Q: Which surface of the target, a MaoC family dehydratase from Alphaproteobacteria, does this 84-residue minibinder cover?

The target sequence: MPAVDRAYVGHRFRPVAAVVEPRRLHAFFKAIGETNPAVIDPDESGLVAIPPTYLFCLEMLDADNPFGFVEEIGIGIGDILHADQSFTYHRPVHVGDRLTFQARVSDIFDKKNGQLTFVIQHVAVTDQNGRLAAEIRRTFVIKQEAPLQ

The starting binder: MSLFLNFKGNSYEIQVKRDGNRVHQKIIYYSRDDDDDDDDDDLSPEDLFLLWILFAVLGDRMLANSDADIEPPSPDEILDALLK

Backbone model:
């Protein structure tokens, strides 16, 4: 029995909306140890750009159910061996932007004779004008119990 | 570049690379010899949420300060900073 039902390829999760708020971003800069004024202070237009992984924090902190993907596709949290993320920016994201995160399962496949299942998520991040600002690709590697014959 | 993190009895290696407009973060989990029954792999949902946030924070921390030995904040410090 595969760990994850392949029919979930193409499954879309509920969208998450988040606003890039200045106070929360400032706290994130402190947490990452960023002190460079060229990064943390507003530029000539009064804009502050987010650091690359901050999108994930927004998606998780503002989600109604950040573990929804686990529940919806039946992943055991304790079975996740590792997770990768790729953040691709098509345009900078700044304080004040209103973002919508639309996640979907883009692929599910096995390796090591069914001992490992890979679940690929794709997240489209659109801004308040409906333009694609960024994309996130997440790969979860999930341990299966002993393989079935 | 790599950073190693211990969290709730598990060890993780965090790798991050920047390539133009793309940032890639990879997490490698390591088992310990004396944790073979996996009693500590029963992270609460709250612990797992914090761990995932910690991965993101540490990823950007590595990009910002790749040449410095900066002690990572505790999970509680990170959560407090982001929820205030």
């Amino acid at each position: 029995m595969p760990a994850v039902d392949r029919a979930y390829v193409g499954h879309r999760f509920r969208p998450v909306a988040a606003v890039v708020e200045p106070r929360r971003l400032h706290a994130f800069f402190k947490a990452i140890g960023e002190t460079n004024p060229a990064v943390i202070d507003p530029d000539e237009s009064g804009l502050v750009a987010i650091p690359p992984t901050y999108l994930f924090c927004l998606e998780m902190l503002d989600a109604d159910n950040p573990f929804g993907f686990v529940e919806e596709i039946g992943i055991g949290i304790g079975d996740i061996l590792h997770a990768d993320q790729s953040f691709t920016y098509h345009r900078p994201v700044h304080v004040g932007d209103r973002l919508t995160f639309q996640a979907r399962v883009s692929d599910i496949f096995d390796k090591k004779n069914g001992q490992l299942t890979f679940v690929i998520q794709h997240v489209a991040v659109t801004d308040q004008n409906g333009r694609l600002a960024a994309e996130i690709r997440r790969t979860f590697v999930i341990k299966q119990e002993a393989p079935l014959q | 570049m790599s950073l190693f993190l211990n969290f709730k009895g598990n060890s993780y290696e965090i790798q991050v690379k920047r390539d133009g407009n793309r940032v890639h973060q990879k997490i490698i989990y390591y088992s310990r010899d004396d944790d073979d029954d996996d009693d500590d792999d029963d992270l609460s949902p709250e612990d797992l949420f914090l761990l995932w946030i910690l991965f993101a924070v540490l990823g950007d921390r590595m990009l910002a300060n790749s040449d410095a030995d900066i002690e990572p904040p505790s999970p509680d410090e990170i959560l407090d900073a982001l929820l205030k």

A: It covers the edge of the target's strand from Leu81 to Tyr89, where the binder's third strand pairs, and a neighboring, largely hydrophobic patch under the binder's helices. All structures and binding effects here are computed, not measured.

Q: Binder Arg61, in the first helix, rests against target Ile32. Suppose someone swapped in valine. Would Arg61Val be an upgrade for predicted binding?

A: No, a predicted downgrade. Val61 still meets Ile32, though binder Val57 loses it. The site may prefer a long, positive side chain to a short, branched one.

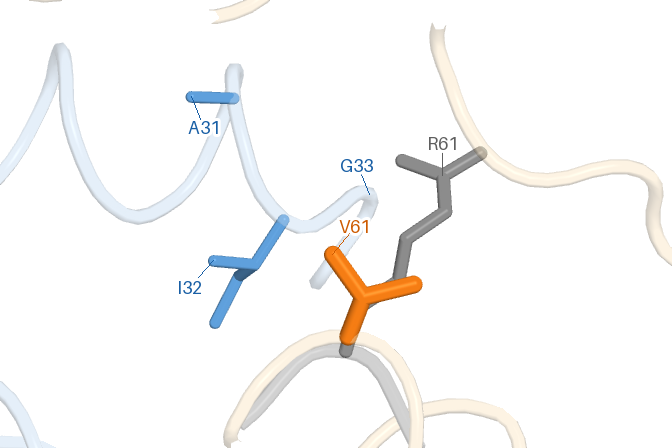
Arg61Val beside target Ala31, Ile32 and Gly33, with the old side chain gray, the new one orange and target residues blue. Dashes in these pictures mark polar contacts in a single prediction; the description keeps to bonds found in a majority of the models.

Q: Lys26, on the binder's third strand, lies against target Asp84. Is the Lys26Ala variant predicted to bind less well than the running best?

A: Yes, weaker binding is predicted. Alanine only grazes target His82, Ala83 and Asp84, and probably forfeits a favorable pairing of opposite charges.

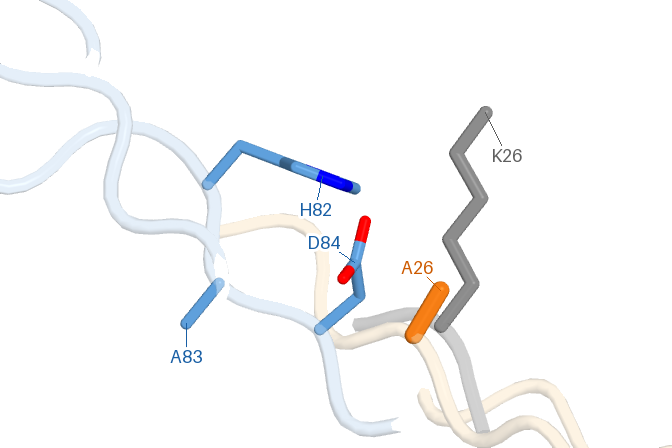
Lys26Ala with target His82, Ala83 and Asp84.

Q: Val57, in the binder's first helix, nestles among target Phe28, Ala31 and Ile32. Does Val57Glu leave modelled binding intact?

A: No, predicted binding is badly impaired, and the variant cannot be placed reliably on the target. Burying a charge among these nonpolar residues is likely too costly.

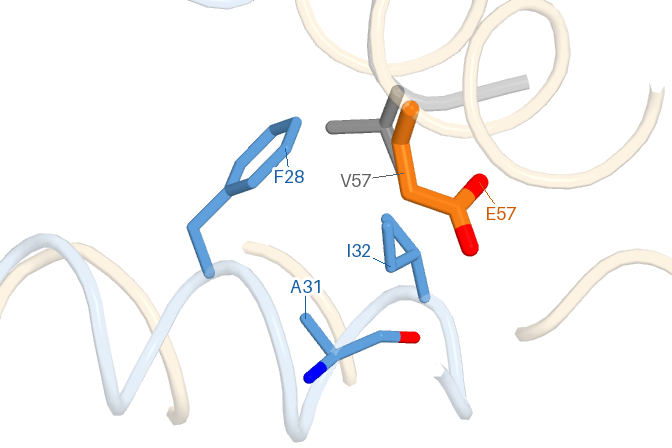
Val57Glu with target Phe28, Ala31 and Ile32.

Q: Binder Arg22, on the third strand, just brushes target Ser86, Phe87 and Thr88. In which direction does Arg22Ile push computed binding?

A: Steeply downward in the predictions, leaving no trustworthy bound arrangement. Such faint contacts do not explain so large a loss.

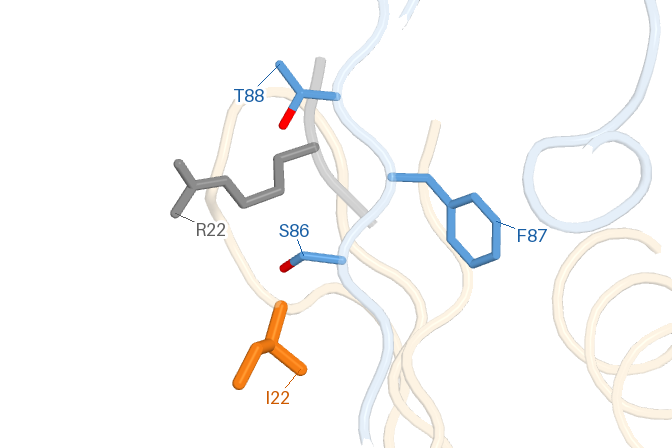
Arg22Ile, with the variant overlaid on the earlier design's pose, near target Ser86, Phe87 and Thr88.

Q: Trp52, in the binder's first helix, sits against target Phe56, Phe67 and Phe69. Would Trp52Glu strengthen the modelled grip?

A: Yes, it strengthens predicted binding, and this variant becomes the running best. Glu52 gives up Phe69 but keeps Phe56 and Phe67, reaches Met60 and hydrogen-bonds to His82. Binder His24 also gains a hydrogen bond to target Asp84. Glutamate plausibly fits because its carbon stem lies along the aromatic rings while its tip finds a polar partner.

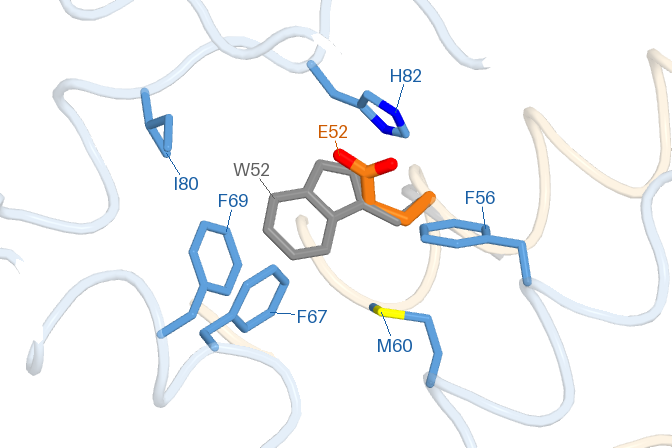
Trp52Glu among target Phe56, Met60, Phe67, Phe69 and His82.

Q: With Glu52 in place, binder Arg61 touches target Ile32 and hydrogen-bonds to the backbone of Ala31. What would you expect from Arg61Lys?

A: Roughly unchanged binding is expected, so arginine stays. Lysine keeps the Ile32 contact without the hydrogen bond. Taken with valine, this suggests that length or positive charge matters more than that bond.

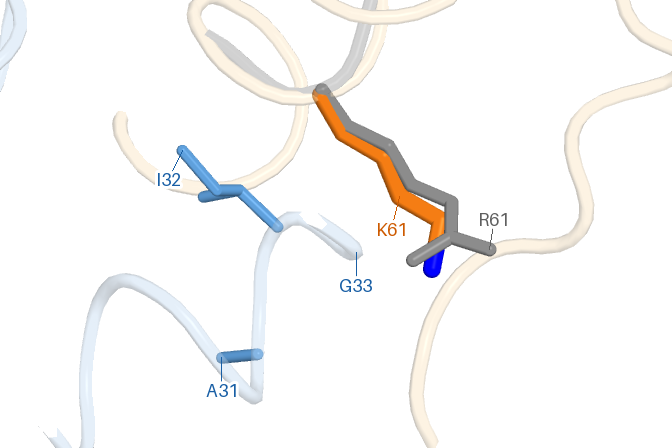
Arg61Lys beside target Ala31, Ile32 and Gly33.

Q: Leu48, in the binder's first helix, contacts target Phe67 and Ile77. Would swapping in Leu48Tyr be an upgrade?

A: No, more of a wash in the predictions, and leucine is retained. Tyrosine keeps both partners and adds Gly78, so there seems to be room for a ring but little reward.

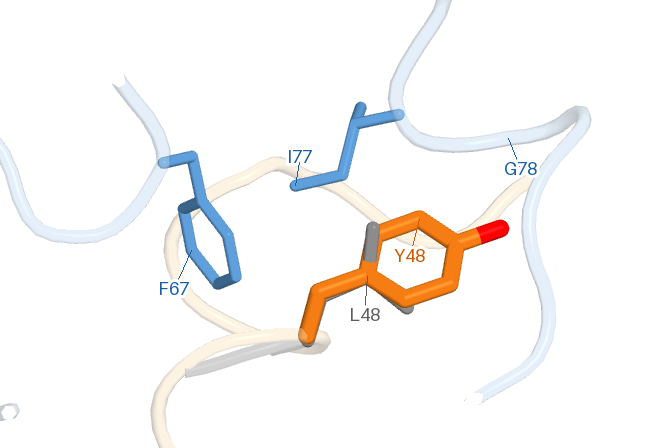
Leu48Tyr with target Phe67, Ile77 and Gly78.

Q: Ala81, in the binder's second helix, hardly reaches target Ala27. Is the Ala81Ile variant predicted to bind less well than the running best?

A: No, better binding is predicted, and Ile81 is carried forward alongside Glu52. It settles against Ala27, Lys30 and Ala31 on a target helix, while binder Val57 and Ala64 pick up target Ile32. The larger nonpolar side chain probably fills space that alanine leaves empty.

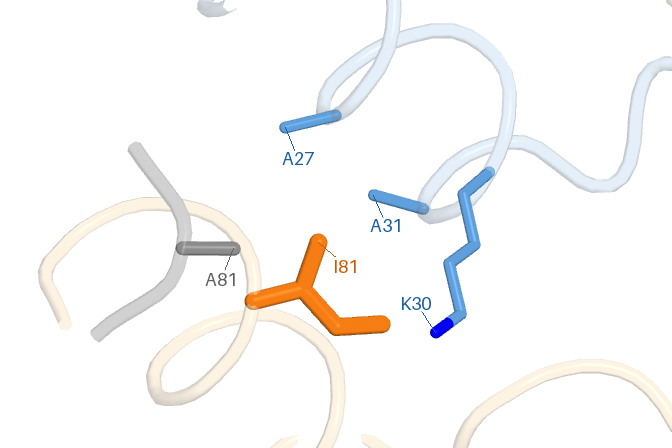
Ala81Ile with target Ala27, Lys30 and Ala31.

Q: Phe49, in the binder's first helix, spans target Met60, Leu61, Pro66 and Phe67. Does Phe49Leu leave predicted binding intact?

A: No, it impairs modelled binding. Leucine holds Met60 and Leu61 but loses Pro66 and Phe67, and binder Ala64 slips off target Ile32 and Glu34. The broad ring seems necessary to bridge this patch.

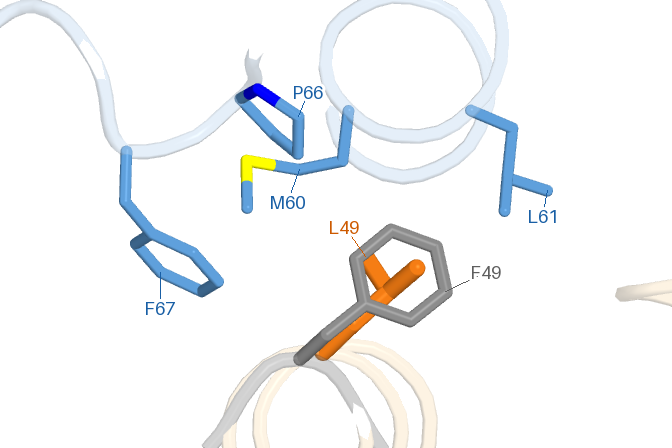
Phe49Leu with target Met60, Leu61, Pro66 and Phe67.

Q: Binder Gln25, on the third strand, pairs backbone to backbone with target Gln85. Which way does Gln25Met push modelled binding?

A: Downward, by prediction. The pairing survives and methionine adds contact with target Thr53, but binder Asn65 loses its hydrogen bonds to target Glu34. The local contacts offer no clear explanation.

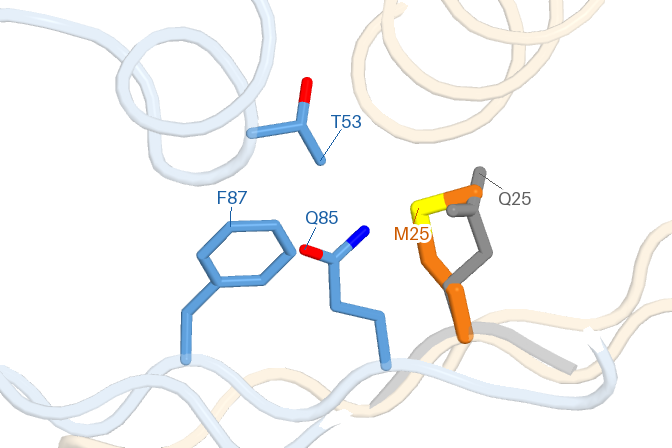
Gln25Met with target Thr53, Gln85 and Phe87.

Q: Ala64, in the loop after the binder's first helix, lies against target Ile32 and Glu34. Would Ala64Leu strengthen the computed grip?

A: No, the predicted grip weakens. Leucine touches the same residues, yet neighboring Asn65 loses its hydrogen bonds to Glu34. The extra bulk may nudge the loop out of position.

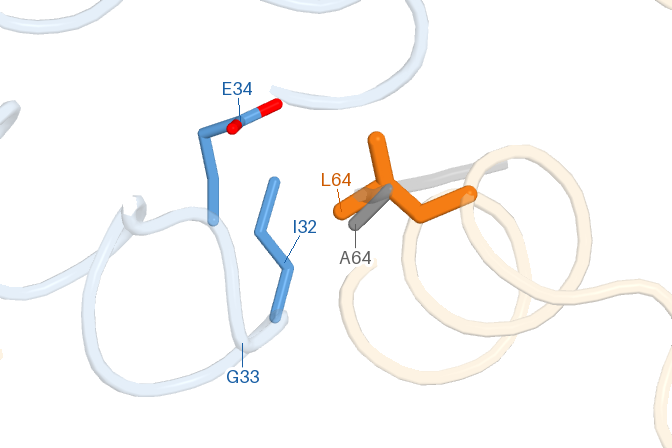
Ala64Leu beside target Ile32, Gly33 and Glu34.

Q: Tyr29, on the binder's third strand, covers target Leu81 and His82 and hydrogen-bonds to the His82 backbone. What would you expect from Tyr29Gln?

A: Weaker binding is the predicted result. Glutamine only skims Leu81 and lets go of His82. It can form hydrogen bonds, but apparently lacks tyrosine's reach and flat surface.

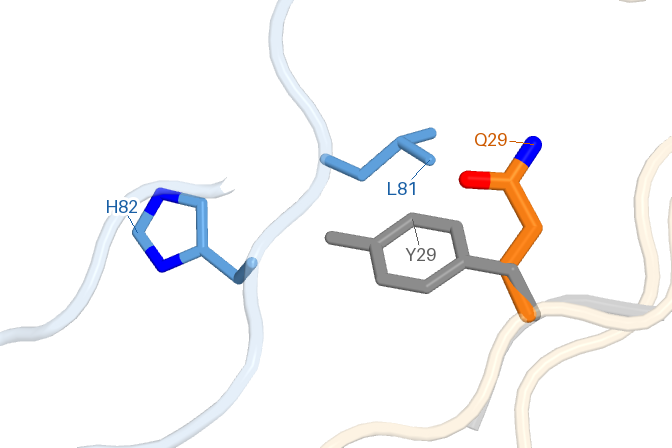
Tyr29Gln with target Leu81 and His82.

Q: Binder Asn65, in the loop, hydrogen-bonds to target Glu34, uses its backbone to bond with Glu34 and Thr35, and touches Asn36. Suppose someone swapped in Asn65His. Would that be an upgrade?

A: No, a computed downgrade. Histidine instead bonds to the backbone of target Ile32 and touches Gly33, while binder Ala64 loses Ile32 and Glu34. The ring probably cannot reproduce the compact amide's fit.

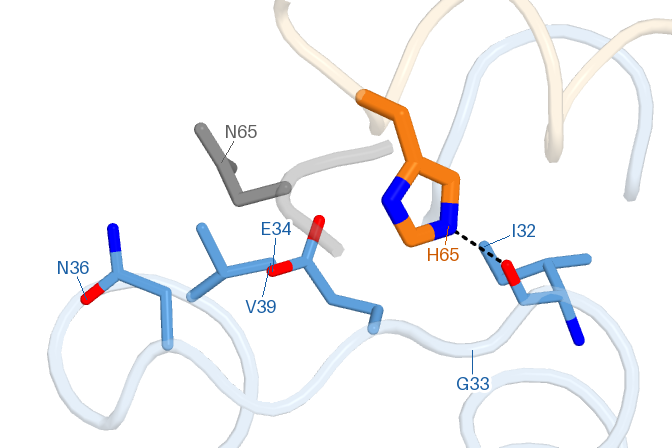
Asn65His near target Ile32, Gly33, Glu34 and Asn36.

Q: Next door, binder Ser66 lightly touches target Gly33 and Thr35. Is the Ser66Leu variant predicted to bind less well than the running best?

A: Yes, weaker binding is predicted. Leucine presses on Gly33, but binder Ala64 loses its partners and the Asn65 backbone releases target Glu34. The added contact seems to come at the expense of the loop's seating.

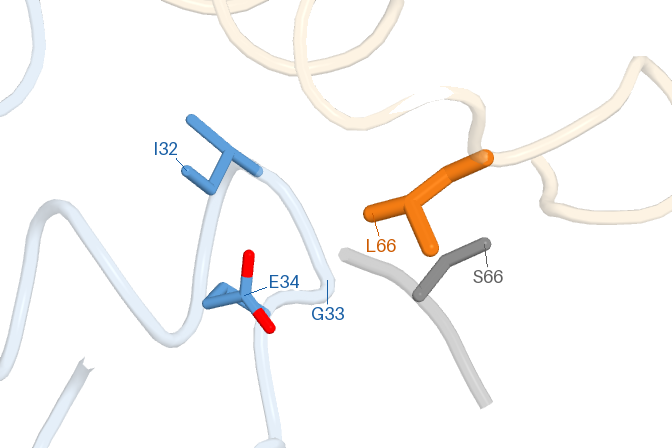
Ser66Leu, with the old binder overlaid on the new pose, near target Ile32, Gly33 and Glu34.

Q: Back at binder Ala64, against target Ile32 and Glu34, does Ala64Pro leave computed binding intact?

A: No, predicted binding suffers severely. Proline makes no lasting contact with the target, and Asn65 loses hydrogen bonds to both Glu34 and Thr35. Proline's constrained backbone likely reshapes the loop.

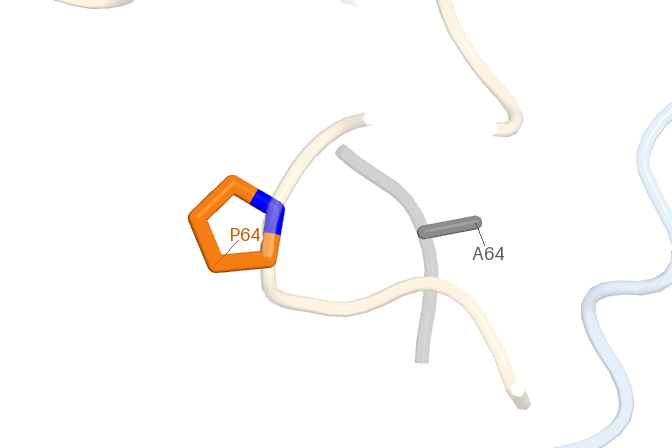
Ala64Pro, with the old binder overlaid on the new pose and no target residue close enough to draw.

Q: In which direction does Ala64Asn push predicted binding, replacing that same alanine beside target Ile32 and Glu34?

A: Downward in the model. Asparagine keeps Glu34 but loses Ile32, Asn65 again lets go of Glu34, and binder Asp42 comes near the like-charged target Asp79. Every replacement tried here disrupts Asn65, suggesting that small alanine lets its neighbor sit properly.

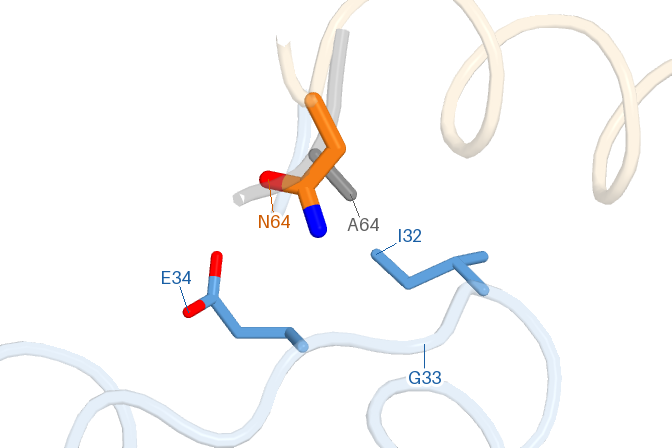
Ala64Asn beside target Ile32, Gly33 and Glu34.

Q: Which design is best overall?

A: The one carrying Trp52Glu and Ala81Ile. It is predicted to bind far better than the start, with a confidently modelled interface.

Its sequence: MSLFLNFKGNSYEIQVKRDGNRVHQKIIYYSRDDDDDDDDDDLSPEDLFLLEILFAVLGDRMLANSDADIEPPSPDEILDILLK

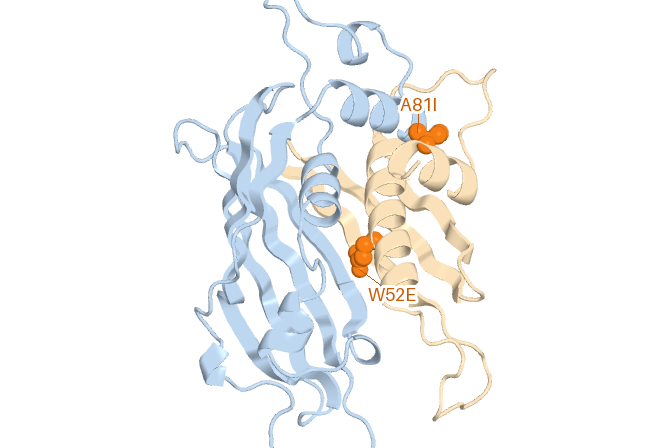
The whole final complex, with the target pale blue, the binder pale orange and the changed side chains, Trp52Glu and Ala81Ile, as orange spheres.

Q: What does this target want from a binder?

A: The predictions favor a binder strand paired along target Ala83 to Tyr89, keeping Arg22, Gln25, Lys26 and Tyr29, although the roles of the first two side chains are unclear. On the binder's helices, they favor nonpolar Val57 and Ile81 against the target helix around Ala31, aromatic Phe49 across the patch from Met60 to Phe67, and Glu52 within reach of target His82. Binder position 48 accepts leucine or tyrosine, and position 61 arginine or lysine.

In the binder's loop, they favor compact Ala64, Asn65 and Ser66, which preserve the hydrogen bonds to target Glu34 and Thr35. They argue against bulk in that loop, proline at 64, trimming the rings at 29 and 49, and burying a charge with no polar partner, as at 57.